A protein surface rich in charged side chains is difficult to bind, because each charge that is taken out of water needs a new partner. The site considered here, on a bacterial HigA family addiction module antidote protein, mixed lysines, arginines and aspartates around a pair of adjacent prolines. A series of antibody Fv mutants was ranked against it. All structures and outcomes reported here were computed, and although plausible, they remain untested by experiment.

Target sequence: MARTPIHPGEILADELEETGLSAKKLADMIDVPPNRLYQIIAGKRSMTADTALRLGQYFGMAADFWMNLQTAYELDLARQQNGKAIQRIPKRSETAEPRPAA

Starting Fv: VH: QVQLVQSGAEVKKPGASVKVSCKASGYTFTRSSIEWVRQAPRQGLEWMGEIDPYDALTQLNQKFKDRVTMTRDTSTSTVYMELSSLRSEDTAVYYCARLKSIRGFDYWGQGTLVTVSS VL: DIVMTQTPLSLSVTPGQPASISCRSSQSLVDSDGDTHLYWYLHKPGQPPQLLIYELSNRFSGVPDRFSGSGSGTDFTLKISRVEAEDVGVYYCMQDFEGPFTFGGGTKVEIK

The predicted pose of the binder on its target:
């Protein structure tokens, strides 16, 4: 079956559930607007570097953890939406002319 | 000290648009959302929506979704609320306010009277 | 949308006497932390609204201790232990538990 791409907000929601912390209280602790976290958790807003750095500091994870989740999500979504059109793009090795011998 | 200073009163005809500004100072502009609340004559307070100044993403009250545009300019620490297709019912004082997470709307602008009349 | 219902619509109080304002929400405002997303604002004549109480019972900085908030998940009360002349205005409860954020209809407090 086709798998829905995993938004970083799903992982953030799991962390909040495990810790028993509300998104509103987390937003207060990391000094961001609460709706930024609500929308990320709902999968309606991208995880940005500023948010990732703040979450990384709070949870004791590298900020790269959150940015890698966002990158994976965007690639998965794009492959599901546009994968056939993208695969029709010829590889450079198939279309590039060899450099002329001097 | 936190301060929100709004643009001056406006008189508009039905069908026009109005753009109200809100200049923030005394805090890091991109770390708090700005809320817009209005009050029509002899009415209560009505939340219109909010903008996150970091990336300009918004949450809008569905009532206004098709007529409200919110923007910001980080270089001047200013947010803007534009309400289009004005009706007489849009006559109100429009406030901006800072949302500080669990503290709520802790600082408010002075208000901007928008009068919509024929 | 969460409906916030305030009573009474107006209240006329002798100076120095207590006042009590009720607010009810159409659903619980208690989150997973046990925190209640209820706020009280005062709108004095000629001024913008000002924050009095955040998250049920916490007084905002500079708010006198004669103001207190209390309640359950859907029934909330703002009490003023001794009303002063500077307390006149319209009091609003508000929720930010979910969007759209909604206010009660307001309670006007006047001095007799």

Antibody residues carry the prefix HC (heavy chain) or LC (light chain), and unprefixed residues belong to the target. Numbering is sequential along each chain. Each mutant was made from, and compared with, the best design so far, called the template.

The first mutant combined HC Arg31Asn with HC Leu99Ile. The arginine, in CDR-H1, formed a salt bridge with target Asp31 but lay near the like charge of Arg54, while the leucine, in CDR-H3, rested on Pro34. The pair ranked lower than the starting design. No reliable pose emerged, so the contacts offered no explanation, and neither mutation could be blamed alone.

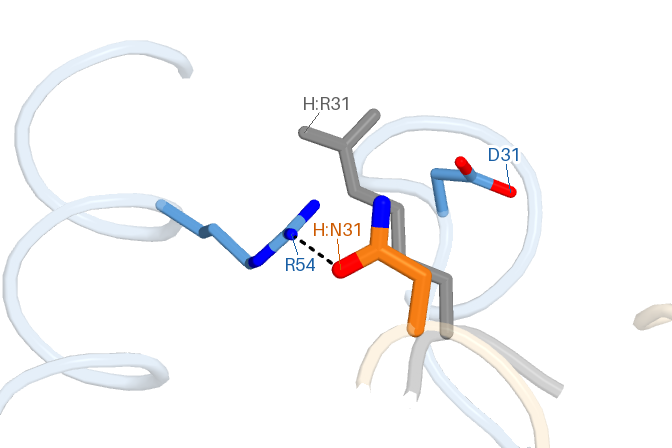
HC Arg31Asn beside target Asp31 and Arg54, with the old side chain in gray, the new one in orange and the target residues in blue. Here and below, any dashes link polar atoms that lie close in one sampled model; only those that persist from model to model count as bonds in the text.

LC His37Asn replaced a CDR-L1 histidine that lay against target Lys24. The modelled interaction got stronger, and this mutant became the template. The asparagine made a hydrogen bond to Lys24, although LC Asp33 lost contact with Leu21. An amide oxygen probably served the lysine's ammonium group better than simple contact with a ring.

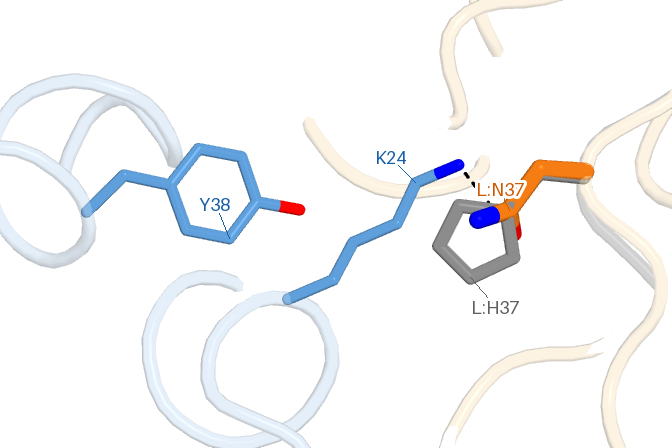
LC His37Asn with target Lys24 and Tyr38.

In CDR-H2, HC Asp55Trp exchanged a salt bridge partner of target Arg45 for a large aromatic residue. This mutant ranked worse. The tryptophan lay against Arg36, Arg45 and Thr48, but HC Asp52 also lost its salt bridge to Arg45, HC Leu57 left that arginine, and HC Tyr54 left Asp50. The added surface apparently did not repay the lost charge pairing.

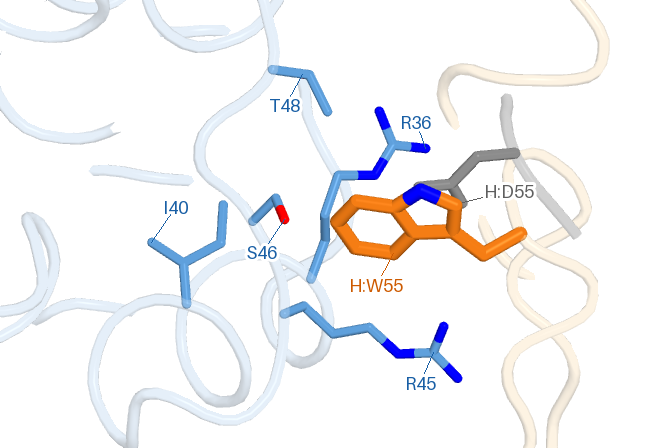
HC Asp55Trp with target Arg36, Arg45 and Thr48.

LC Ser32Ile altered a CDR-L1 serine that only grazed target Gly20, Leu21 and Ser22. The ranking hardly moved, and the template was kept. The isoleucine settled against Leu21 and Ser22, while HC Arg31 lost contact with Arg54. Extra nonpolar contact with this loop seemed to bring little net benefit.

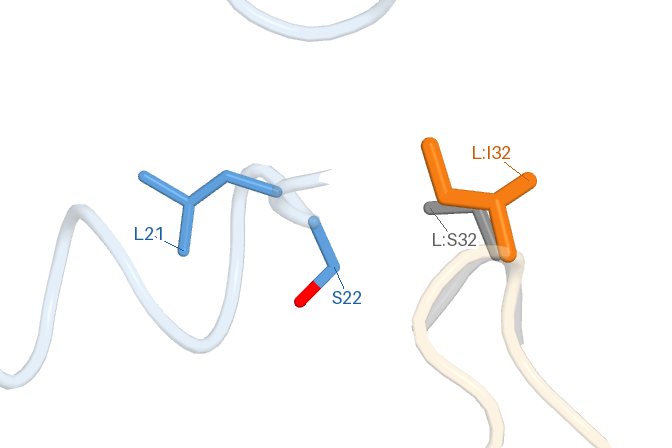
LC Ser32Ile with target Leu21 and Ser22.

HC Leu57Val shortened a CDR-H2 side chain that leaned on target Arg45. The mutant ranked higher and was adopted as the template. Valine touched the same arginine, so the contacts did not explain the gain, although branching nearer the backbone may have given a more rigid fit.

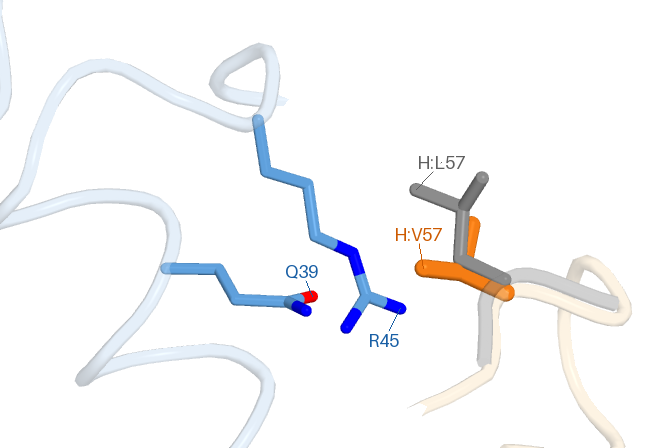
HC Leu57Val with target Gln39 and Arg45.

LC Asp31Ser removed a CDR-L1 charge that, in this template, made only glancing contact with target Ser22. The modelled interaction was essentially unchanged, and the aspartate stayed. Serine was just as loosely engaged with Ser22, suggesting that the carboxylate contributed little.

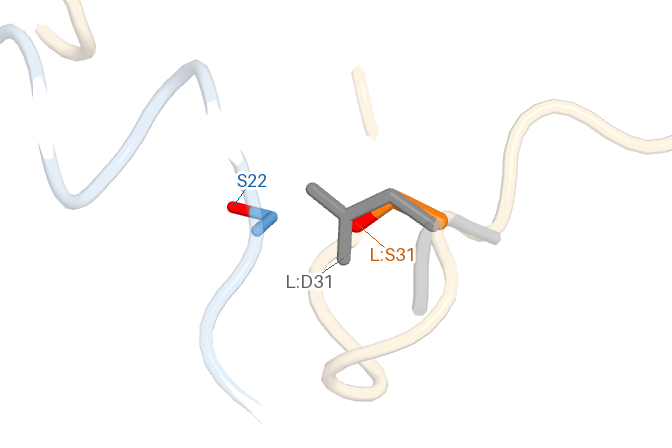
LC Asp31Ser with target Ser22.

HC Ser32Gln lengthened a CDR-H1 residue that scarcely reached target Pro33. It ranked about level with the template and was not retained. The glutamine formed a hydrogen bond to target Asp31, whose value may have been offset by the cost of desolvating and ordering a flexible side chain.

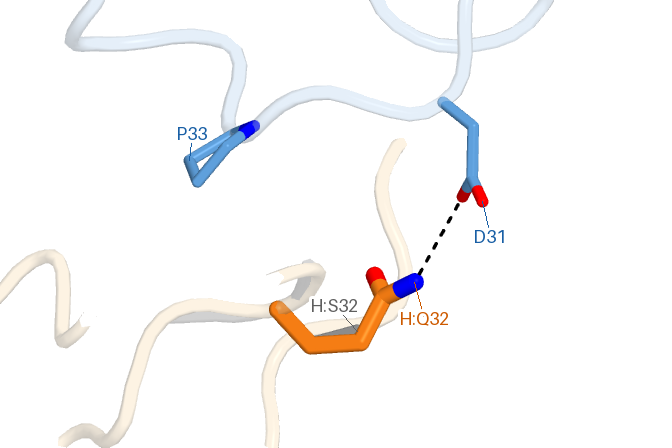
HC Ser32Gln with target Asp31 and Pro33.

HC Ser101Tyr changed a CDR-H3 serine that hydrogen-bonded to the target backbone at Lys24 and Asp28 and sat against Asp28 and Pro34. The mutant ranked far lower. It could not be placed on the target with confidence, but a plausible reading was that a position so close to the helix had no room for an aromatic ring.

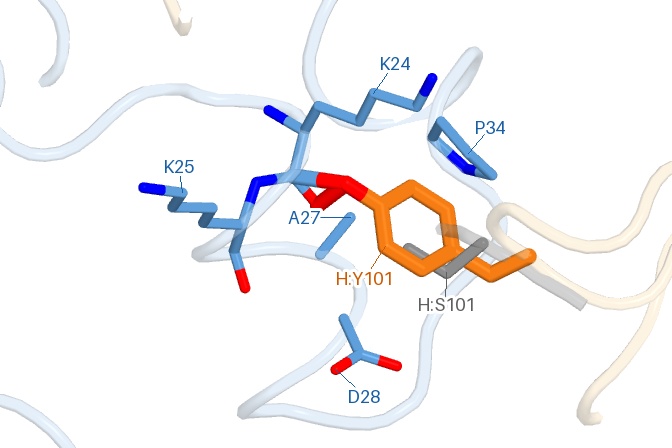
HC Ser101Tyr with target Lys24, Ala27, Asp28 and Pro34.

LC Tyr39Gln replaced a CDR-L1 tyrosine that was hydrogen-bonded to target Lys24. The modelled interaction became weaker. Glutamine found no stable contact, probably because it was too short to reach the lysine. HC Leu99 also left Pro34, and the bonds from HC Ser101 to the Lys24 backbone and from LC Asp33 to the Ser22 backbone disappeared. Although HC Tyr54 gained contact with Thr48, these losses suggested that the original tyrosine helped to seat the surrounding loops.

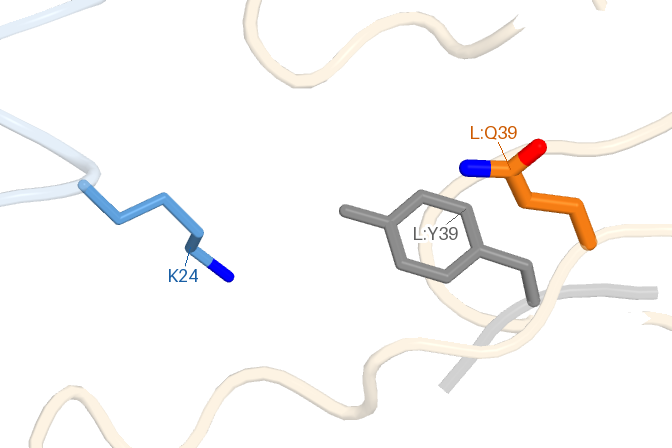
LC Tyr39Gln with target Lys24.

HC Arg31Asn was next paired with HC Ser101Ala. The arginine bridged to target Asp31 near Arg54, and the serine bonded to the backbone of Lys24 and Asp28. This combination ranked better, and both mutations entered the template. The asparagine hydrogen-bonded to both Asp31 and Arg54, the alanine nestled against Ala27, Asp28 and Pro34, and HC Tyr54 reached Thr48. Relief of charge repulsion and a snug methyl group were both plausible causes, but their shares could not be separated. Since HC Arg31Asn was acceptable here, suspicion for the first mutant's decline shifted toward HC Leu99Ile, without proof.

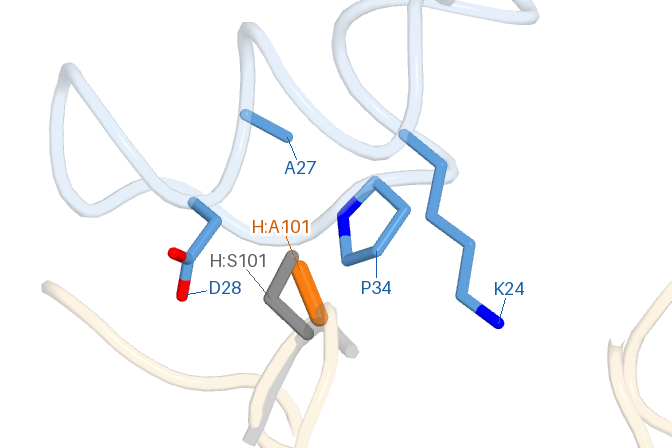
HC Ser101Ala with target Lys24, Ala27, Asp28 and Pro34.

HC Ser33Tyr introduced a ring where a CDR-H1 serine met target Pro33. The result was a much weaker modelled interaction. Tyrosine touched Pro33 and Asn35 and hydrogen-bonded to Arg45, and the HC Thr30 backbone bonded to Arg36. However, packing was lost between HC Asp52 and Pro33, HC Gln59 and Asn35, and HC Ile102 and Lys24. The ring probably made its contacts by displacing the target from its other partners.

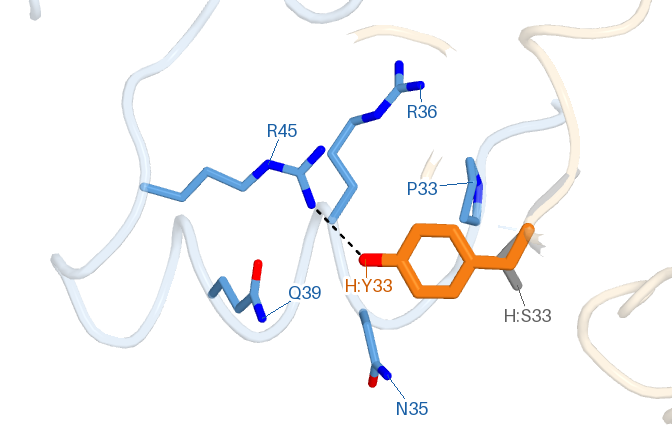
HC Ser33Tyr with target Pro33, Asn35 and Arg45.

HC Val57Ile added a carbon to the side chain lying against target Arg45. No clear change in rank followed, so valine remained. Isoleucine kept the same contact. Because both residues branch at the beta carbon and leucine does not, shape may have mattered more than size here.

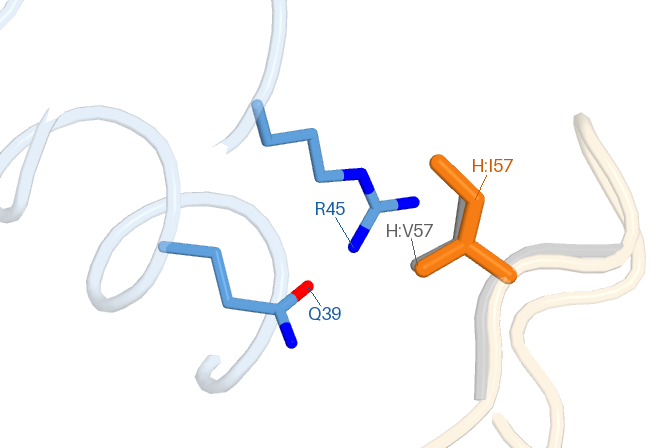
HC Val57Ile with target Gln39 and Arg45.

HC Ser32Trp and LC Asp31Glu together enlarged two residues that merely brushed target Pro33 and Ser22, respectively. The double mutant ranked lower. Neither new side chain made more than marginal contact. LC Asp33 gained a salt bridge to Lys25, but target Asp31 lost its contacts with both HC Asn31 and HC Lys100. That loss was the likely cost, though it could not be assigned to either mutation.

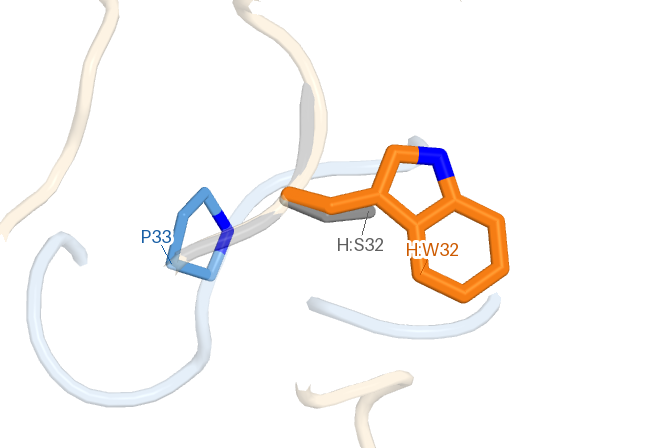
HC Ser32Trp with target Pro33.

HC Ser33Val was combined with LC Asn37Ser, changing one residue that rested on target Pro33 and another that both lay against and hydrogen-bonded to Lys24. This mutant ranked far worse. Valine still touched Pro33, and the new serine kept the bond to Lys24 but not the packing. HC Asn31 came away from target Asp31, and HC Asp52 from Pro33. Crowding at the proline, a looser hold on the lysine, or both may have been responsible.

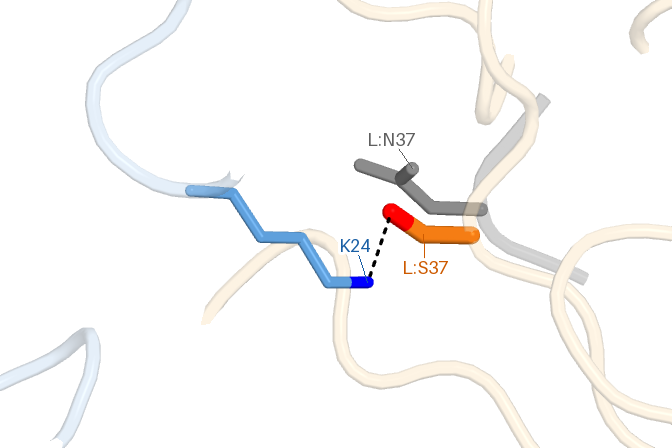
LC Asn37Ser with target Lys24.

Another mutant joined HC Ser33Asp with LC Asp33Glu. The serine contacted target Pro33, while the CDR-L1 aspartate bonded to the backbone and side chain of Ser22 and touched Lys25. The modelled interaction weakened. Glutamate preserved those bonds and added contact with Leu21 and a salt bridge to Lys25, and the HC Thr30 backbone bonded to Arg36. The new aspartate stayed on Pro33, but HC Asp52 again lost that proline. A charge against the nonpolar ring may have been costly, although neither mutation was tested alone.

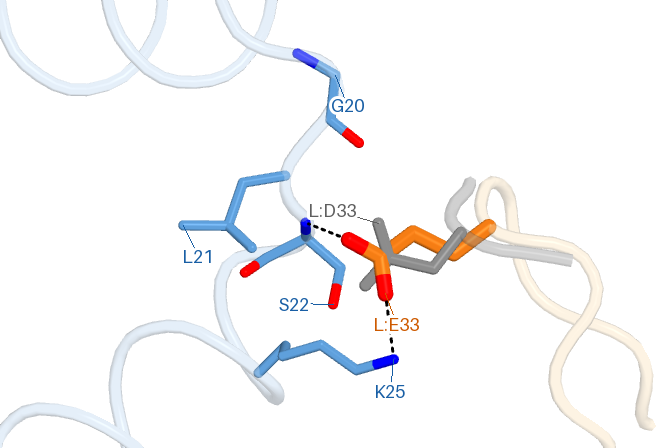
LC Asp33Glu with target Leu21, Ser22 and Lys25.

LC Asp33Ser removed the charge from the same partner of target Ser22 and Lys25. Mutant and template ranked about equally, and the template stood. Serine no longer touched Lys25 but still bonded to the backbone and side chain of Ser22, which suggested that hydrogen bonding sufficed here without a charge.

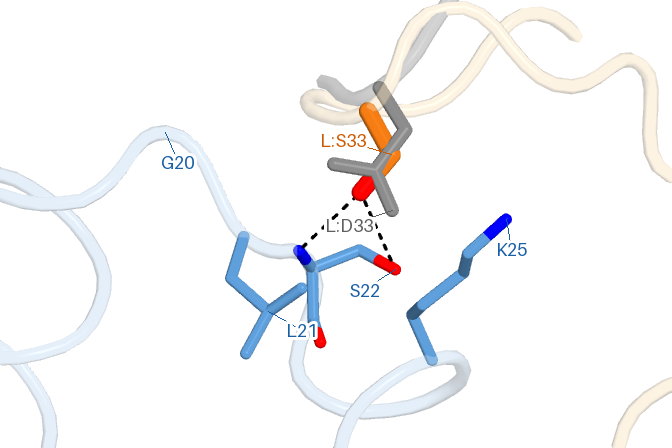
LC Asp33Ser with target Leu21, Ser22 and Lys25.

HC Ser33Leu put an aliphatic side chain in place of the serine against target Pro33. It ranked much lower than the template. No dependable pose was obtained, but the outcome agreed with the other mutations at this position in suggesting little room for anything larger than serine.

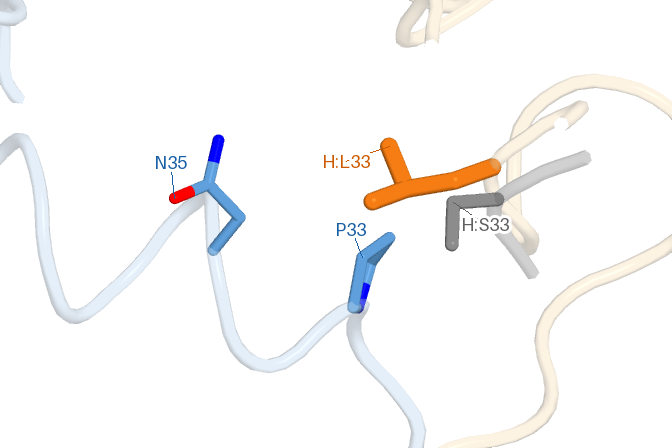
HC Ser33Leu with target Pro33 and Asn35.

The best design overall carried HC Arg31Asn, HC Leu57Val, HC Ser101Ala and LC His37Asn. It ranked far higher than the starting Fv, and its interface was predicted with confidence.

Its sequence was: VH: QVQLVQSGAEVKKPGASVKVSCKASGYTFTNSSIEWVRQAPRQGLEWMGEIDPYDAVTQLNQKFKDRVTMTRDTSTSTVYMELSSLRSEDTAVYYCARLKAIRGFDYWGQGTLVTVSS VL: DIVMTQTPLSLSVTPGQPASISCRSSQSLVDSDGDTNLYWYLHKPGQPPQLLIYELSNRFSGVPDRFSGSGSGTDFTLKISRVEAEDVGVYYCMQDFEGPFTFGGGTKVEIK

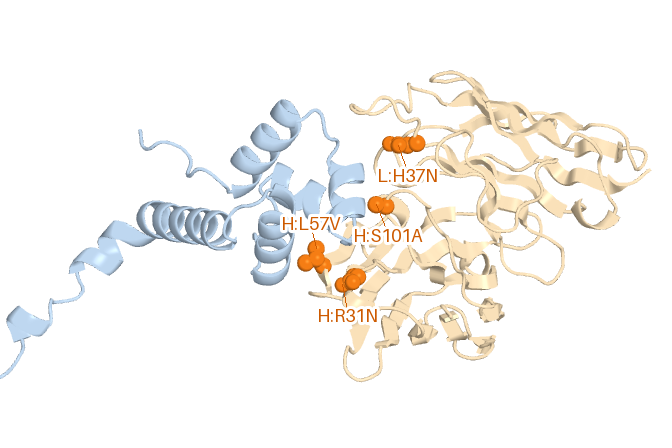
The whole final complex, with the target in pale blue, the Fv in pale orange and the side chains that differ from the start as orange spheres.

Taken together, the predictions favored a binder that gave the target's charges polar partners and kept side chains small at HC positions 33 and 101, beside the prolines. Target Lys24 was held by hydrogen bonds with LC Asn37 and LC Tyr39 and by salt bridges with LC Glu55 and LC Asp96. Around Arg36 and Arg45, the preferred arrangement combined the acids HC Asp52 and HC Asp55 with the ring of HC Tyr54 and a beta-branched residue at HC position 57. Target Asp31 was served by HC Lys100 and a neutral amide at HC position 31, while HC Ser33, HC Leu99 and HC Ala101 covered the prolines. The predictions disfavored bulk at HC positions 33 and 101, trading the HC Asp55 salt bridge for aromatic surface, and shortening LC Tyr39. Additional contacts from position 32 of either chain brought no predicted advantage.